The surface this binder covers is mostly hydrophobic and mostly helical, with leucines, isoleucines, a valine and a phenylalanine lying alongside a few charged side chains and an N-terminal loop. It belongs to ActI, a putative transcriptional activator from Gammaproteobacteria, and the sequence here may represent just one domain. Every structure and binding outcome below is a computer prediction, with nothing measured in an assay.

The target sequence: MKRLPPLPALHTFLITAQCCNFTRAGEQLHITQGAVSRQIAGLEEHLGYALFHRQARGLSLTEQGQALYPRIEQVFDLIGEGSSTPASAARRCKSKPRPACCAGCCPN

The starting minibinder, 73 residues long: PSPEELRLKEDMEAIRQVVYAVSDYVPDLSREKKKKIAKILIGIFFPDIELSEKMLLKLIDIFLDEYDAEKQQ

Structure prediction before any mutation:
């Protein structure tokens, strides 16, 4: 029988993709970067494909990760745990910065 | 049991698994949002299910009712 991966691992994927950095994702999730990496690796093993390219400087989404991301984002938007993107992640990973909202909020 | 019946039973169990996982994760979320989430998750993780959208949503409703009844004991 097929198994659904844990919803927390999917949340970790979402946050990691937004931060493009295991360390920052771990800070946001209050877990270690090693735990983030293991949850992502476990999710990739479950799916049978990679979600991130491992690069010397940061992370990027694979084609499969890019396809998965908006669907997972929609799930967690409905839950109310959607994007809490740091300004630096928005500048690096996405072209939609939100400076006014971020200026009023503390990261963490 | 026929191969078709086995496939249907496996599909229904997968749908039940998703509905219960969503209900456990966000028990206070509205029923309509739970259904939308369940449909998305089934499409991602169980793409081989060959049920119509109408039938899928109906089964999600049934399993939400089942979950609520089990919470009442």
């Amino acid at each position: 029988m097929k198994r659904l991966p844990p919803l927390p691992a999917l949340h970790t994927f979402l946050i990691t993709a937004q931060c493009c950095n295991f360390t920052r994702a771990g800070e946001q999730l209050h877990i270690t970067q090693g735990a983030v990496s293991r949850q992502i690796a476990g999710l990739e093993e479950h799916l049978g494909y990679a979600l991130f390219h491992r690069q010397a400087r940061g992370l990027s989404l694979t084609e499969q990760g890019q396809a998965l991301y908006p669907r997972i984002e929609q799930v967690f938007d409905l839950i109310g745990e959607g994007s809490s993107t740091p300004a630096s992640a928005a500048r690096r990973c996405k072209s939609k910065p939100r400076p006014a909202c971020c200026a009023g909020c503390c990261p963490n | 049991p026929s191969p078709e019946e086995l496939r249907l039973k496996e599909d229904m169990e997968a749908i039940r698994q998703v509905v219960y996982a969503v209900s456990d994760y966000v028990p206070d979320l509205s029923r309509e949002k739970k259904k939308k989430i369940a449909k998305i998750l089934i499409g991602i993780f169980f793409p081989d299910i060959e049920l119509s959208e109408k039938m899928l949503l109906k089964l999600i409703d049934i399993f939400l009712d089942e979950y609520d009844a089990e919470k009442q004991q």

At the start, the binder's first helix puts Q17 and V18 against target L4, and Y25 against target L7, P8, F76 and I79. Its second helix lays K36, I37, I40, L41 and I44 along the target stretch from L68 to I79, while binder F45 and F46 reach the target's N-terminal residues. Each design below makes substitutions in the parent, meaning the best binder so far.

Relative to the starting parent, I44T is predicted to bind better. Isoleucine at this second-helix position rests against target L68 and R71, whereas the smaller, more polar threonine keeps only R71. Meanwhile binder F45 picks up target L68 and I72, and binder L41 picks up target L4. Trimming one side chain may let its hydrophobic neighbours settle in more closely. This design becomes the parent.

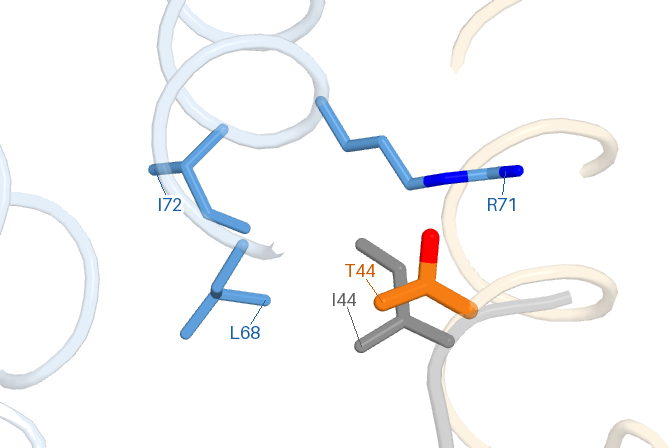
I44T near target L68, R71 and I72, with the old side chain in gray, the new one in orange and target residues in blue. The close-ups each come from a single predicted structure, whose polar contacts are dashed; only those that persist from model to model count as bonds in the text.

The predicted effect of V26M/I37L/L41W/F45W is to weaken binding sharply. In the parent, all four positions touch hydrophobic target residues, with binder L41 on target L4, L7 and V75, and binder F45 among target L4, P5, L10, L47, L68 and I72. The new binder cannot be placed reliably on the target. Two tryptophans may be too bulky here, though no single substitution can be blamed.

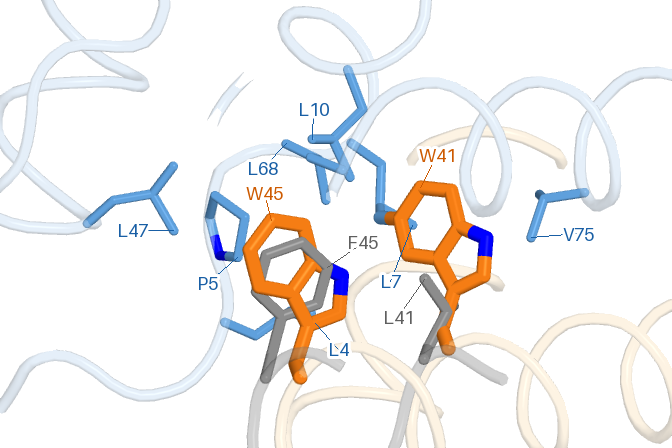
F45W and L41W with target L4, P5, L7, L10, L47, L68 and V75.

For E53D, computed affinity shows no real departure from the parent. The position is in the binder's third helix, where neither glutamate nor the shorter aspartate keeps up any contact with the target. Preserving the charge away from the interface plausibly changes little, and the substitution is not kept.

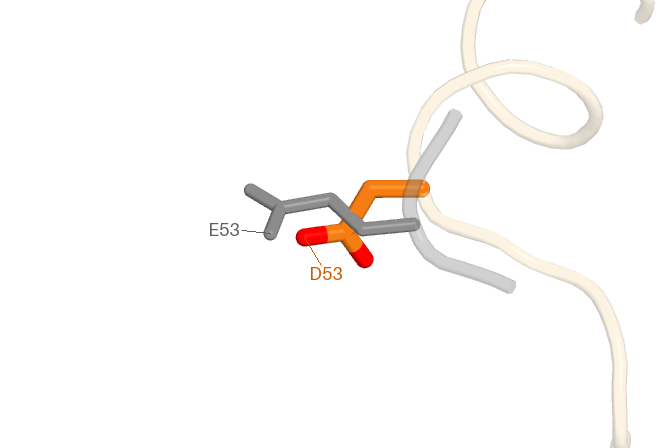
E53D, with no target residue close enough to be drawn.

D28G is worth a look, because it leaves predicted binding about where it was. Glycine removes a charge and gives this binder loop more backbone freedom, but neither residue engages the target consistently, which may be why it matters so little. The parent still carries only I44T.

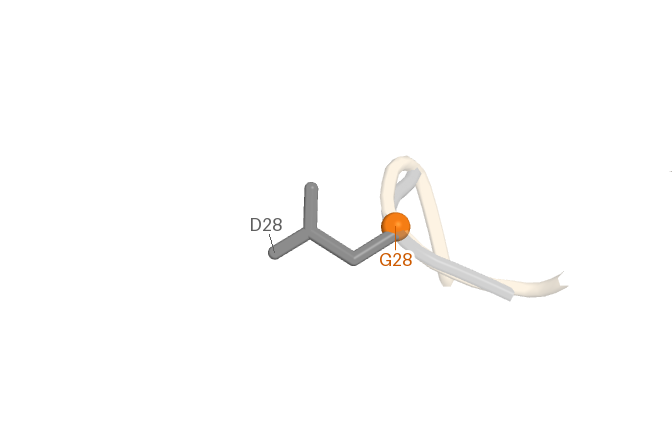
D28G, with no target residue near enough to show.

Compared with the parent, Q17R/K36R/I40L/F46L is expected to bind about the same. At binder position 17, arginine trades a hydrogen bond to the backbone of target L4 for one to the backbone of target K2. Binder R36 lies on target L78 as the lysine did. Binder L40 keeps target Q74 and V75 but loses R71, binder L46 retains only target K2, and binder I37 loses target V75. The interface seems to absorb these shifts, but none is carried forward.

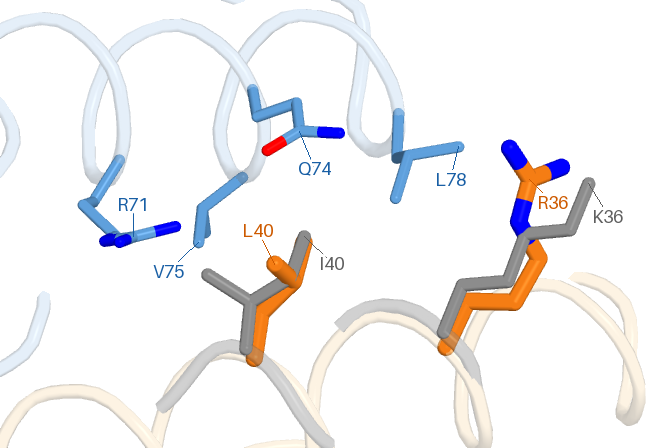
I40L and K36R beside target R71, Q74, V75 and L78.

What F46L alone does to modelled binding is leave it essentially as is. Phenylalanine, in the loop after the binder's second helix, lies against target K2, R3 and L4, while leucine only grazes K2. The ring's contacts with the target's N-terminal loop apparently contribute little, and the parent stays.

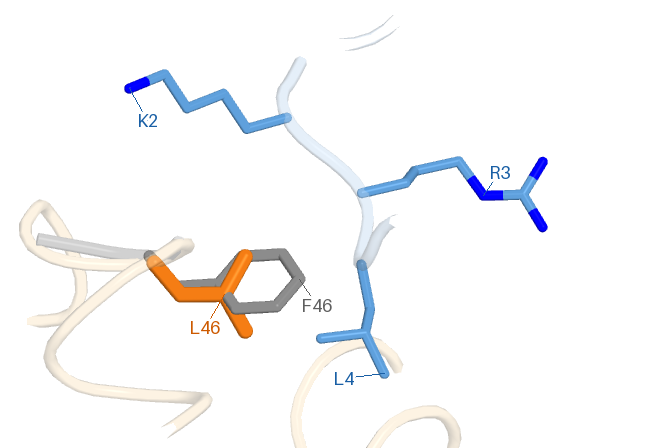
F46L next to target K2, R3 and L4.

The affinity prediction for I40V is roughly level with the parent's. Valine is one carbon smaller than isoleucine but branches in the same place, and from the second helix it still reaches target R71, Q74 and V75. That carbon looks dispensable, though removing it offers no reason to change parents.

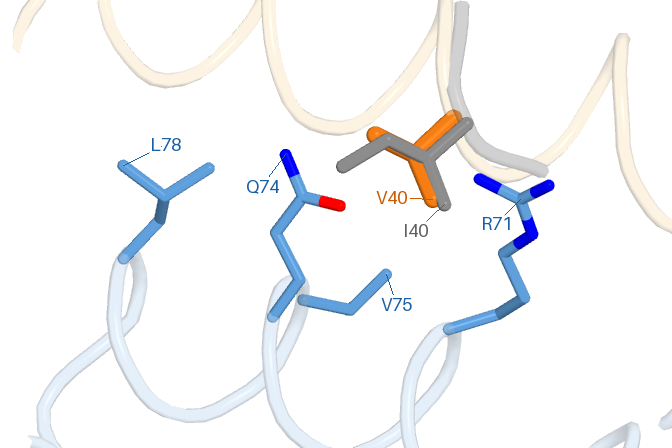
I40V alongside target R71, Q74, V75 and L78.

Y25I deserves attention because it impairs predicted binding. From the binder's first helix, tyrosine spans target L7, P8, F76 and I79, bridging two segments far apart in sequence. Isoleucine holds on to L7 alone. Being hydrophobic seems insufficient here without the reach and flat face of the ring, so the tyrosine stays.

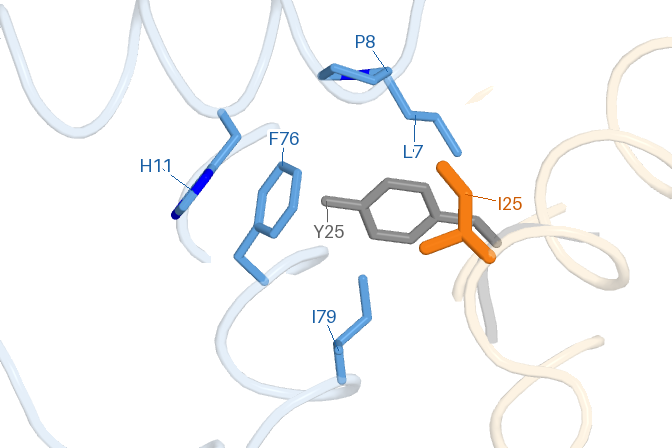
Y25I with target L7, P8, H11, F76 and I79.

Against the parent, Q17K/V22Y/K36L/T44D is predicted to bind far worse. Binder K17 gives up the hydrogen bond to the backbone of target L4 and only brushes target M1, and binder I40 loses target R71. Other changes look harmless or even attractive: binder Y22 sits more fully on target L7, binder L36 keeps target L78, binder K33 reaches target E81, and binder D44 forms a salt bridge with target R71. The lost contacts may outweigh these, but this design alone cannot divide up the cost. It is dropped.

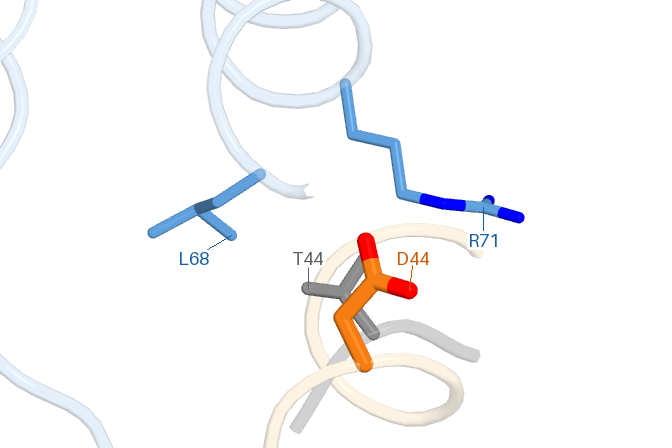
T44D, one of this design's substitutions, beside target L68 and R71.

On its own, T44D weakens computed binding. Aspartate keeps threonine's contact with target R71 and adds a salt bridge, so the contacts do not explain the loss. One possibility is that pulling water away from a carboxylate beside a hydrophobic patch costs more than the charge pair repays. The decline is smaller than in the previous design, suggesting that the other substitutions there added harm. Threonine remains.

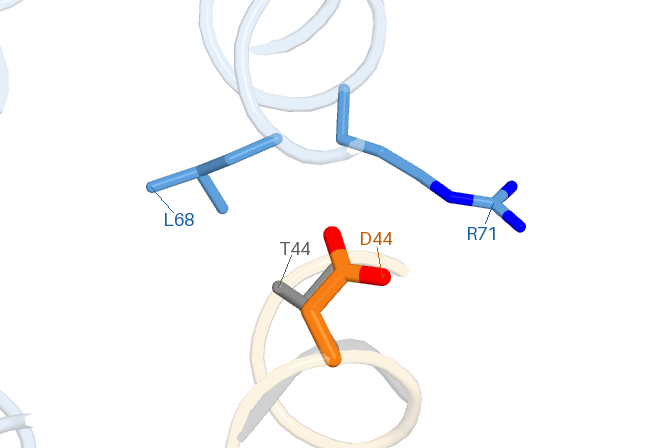
T44D alone, beside target L68 and R71.

With Y25S, expected affinity declines from the parent's. The small, polar serine makes only glancing contact with target L7 and leaves target P8, F76 and I79 behind. A hydroxyl on a short side chain does not replace tyrosine, and as with isoleucine, the missing ring is the likely cause. The parent is unchanged.

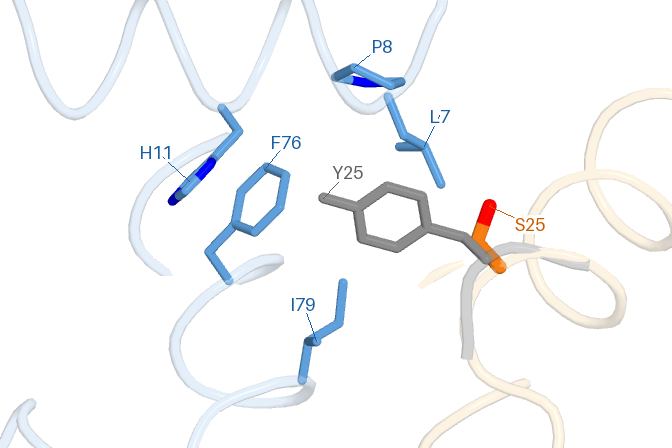
Y25S facing target L7, P8, H11, F76 and I79.

E10I/Y25F/L41F/F45W is instructive because it reduces predicted binding. Binder position 10 loses a faint contact with target M1, and binder F25 keeps target L7, P8 and F76 but not I79. Binder F41 gains target L10, yet binder W45 loses target I72 and binder F46 loses target L4. Larger rings may disturb an already close fit, as suspected for the earlier pair of tryptophans, but neither design isolates them. The set is discarded.

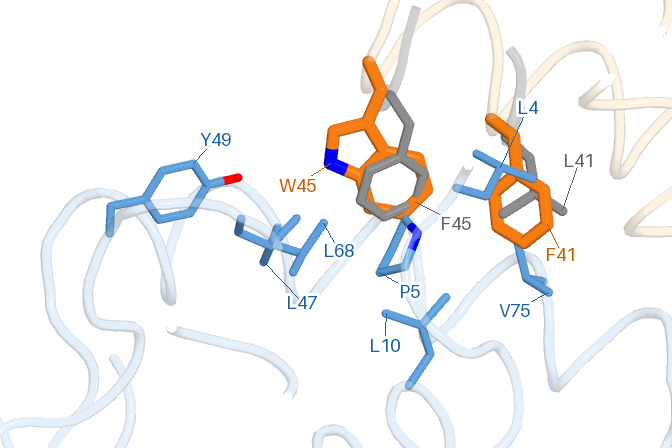
F45W and L41F among target L4, P5, L10, L47, Y49, L68 and V75.

Relative to the parent, K9M/E13M/V26A/I37A is modelled as binding better. Positions 9 and 13, in the binder's first helix, have no lasting target contact in either the parent or this design. In the following loop, A26 still touches target I79. Binder A37 only skims target V75 and L78, where isoleucine sat against both and I79 too. These contacts do not account for the gain. Smaller side chains might let the binder seat differently, or methionine and alanine might favor its helices. All four substitutions join I44T in the new parent, with the credit unassigned.

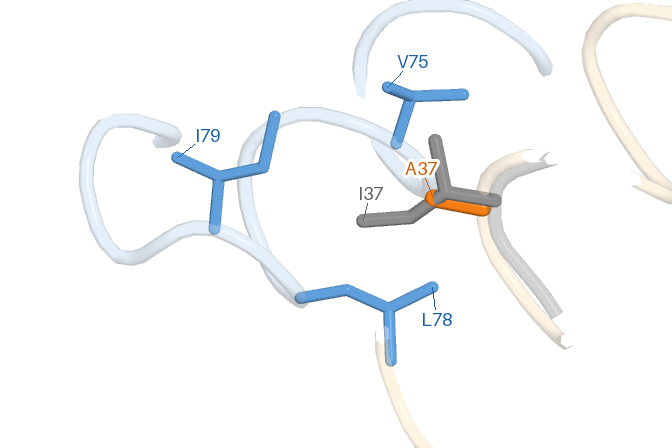
I37A opposite target V75, L78 and I79.

What Y25H/I40T/L41H/F46I does to predicted binding is weaken it severely. In the new parent, binder Y25 adds a hydrogen bond with target E81 to its hydrophobic contacts, while binder I40 and L41 both meet target V75. After the substitutions, there is no trustworthy bound arrangement to inspect. Since position 46 tolerated leucine earlier, the more polar residues at 25, 40 and 41 are the likelier culprits, though that is an inference. The parent stands.

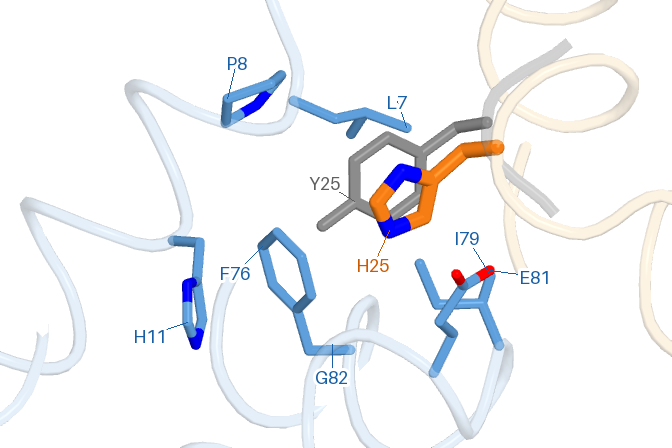
Y25H with target L7, P8, H11, F76, I79, E81 and G82.

For Q17D/K33L/K36F/T44E, computed affinity falls below the parent's. Binder Q17 lies against target R3 and L4 and hydrogen bonds to the L4 backbone, and the shorter aspartate sustains none of this. Binder L33 and F36 hardly reach target L78, which both lysines contacted. Binder E44 adds target L68 to R71, and binder L29 gains target G82, evidently without making up the difference. Losing the glutamine and placing an acid at 44 could both contribute. Nothing is kept.

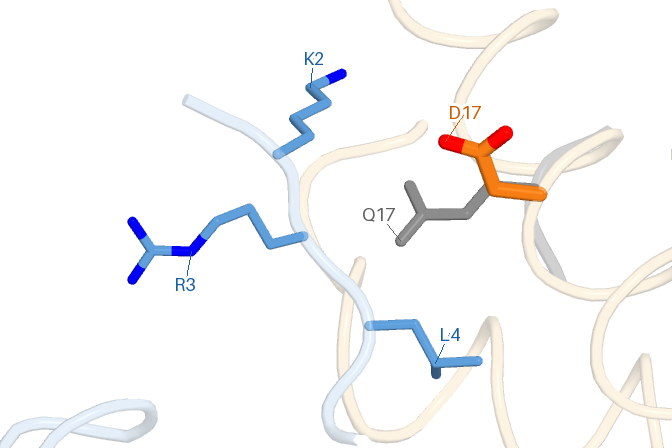
Q17D near target K2, R3 and L4.

V22R/A26D/L29T/D48W merits a look because it greatly impairs modelled binding. In the parent, binder loop residues A26 and L29 cover target I79. Now T29 slips off it, leaving a light touch on target L78, and the charged binder residues R22 and D26 lie against I79. Surrounding a hydrophobic side chain with charges is a plausible source of the loss, although the substitutions are not tested separately. New contacts from binder W48 to target K2 and binder A37 to target L78 do not rescue the design.

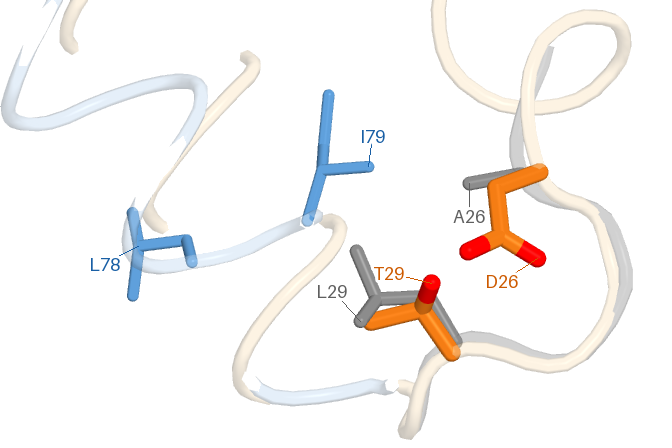
L29T and A26D beside target L78 and I79.

The best design overall is therefore K9M/E13M/V26A/I37A/I44T, which has a confidently modelled interface and is predicted to bind better than the starting binder.

Its sequence: PSPEELRLMEDMMAIRQVVYAVSDYAPDLSREKKKKAAKILIGTFFPDIELSEKMLLKLIDIFLDEYDAEKQQ

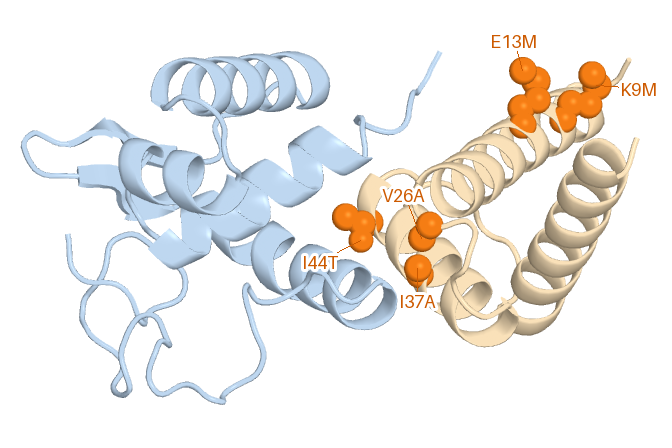
The whole final complex, with the target in pale blue, the binder in pale orange and the side chains that differ from the start as orange spheres.

Against this target, the predictions favor hydrophobic side chains of well-matched size. Binder Y25 has the clearest support, bridging target L7 and P8 to F76 and I79 in a way that neither isoleucine nor serine matches. Binder L41 covers target L7 and V75, and binder F45 fills the patch around target L4, L10, L47 and I72. Designs that enlarge both fare worse, though always with other substitutions present. Around this core, the favored binder has glutamine at 17 to hydrogen bond with the target backbone, nonpolar residues at 26 and 29 over target I79, and an aliphatic side chain at 40.

At binder position 44, the predictions prefer small, neutral threonine to isoleucine or aspartate, even though aspartate pairs with target R71. Alanines at binder positions 26 and 37 are favored as part of a set with methionines at 9 and 13, while positions 28, 46 and 53 tolerate the single substitutions tried. The predictions argue against removing the ring at 25, putting an acid at 44, crowding the core, and bringing polar or charged groups onto the target's hydrophobic surface.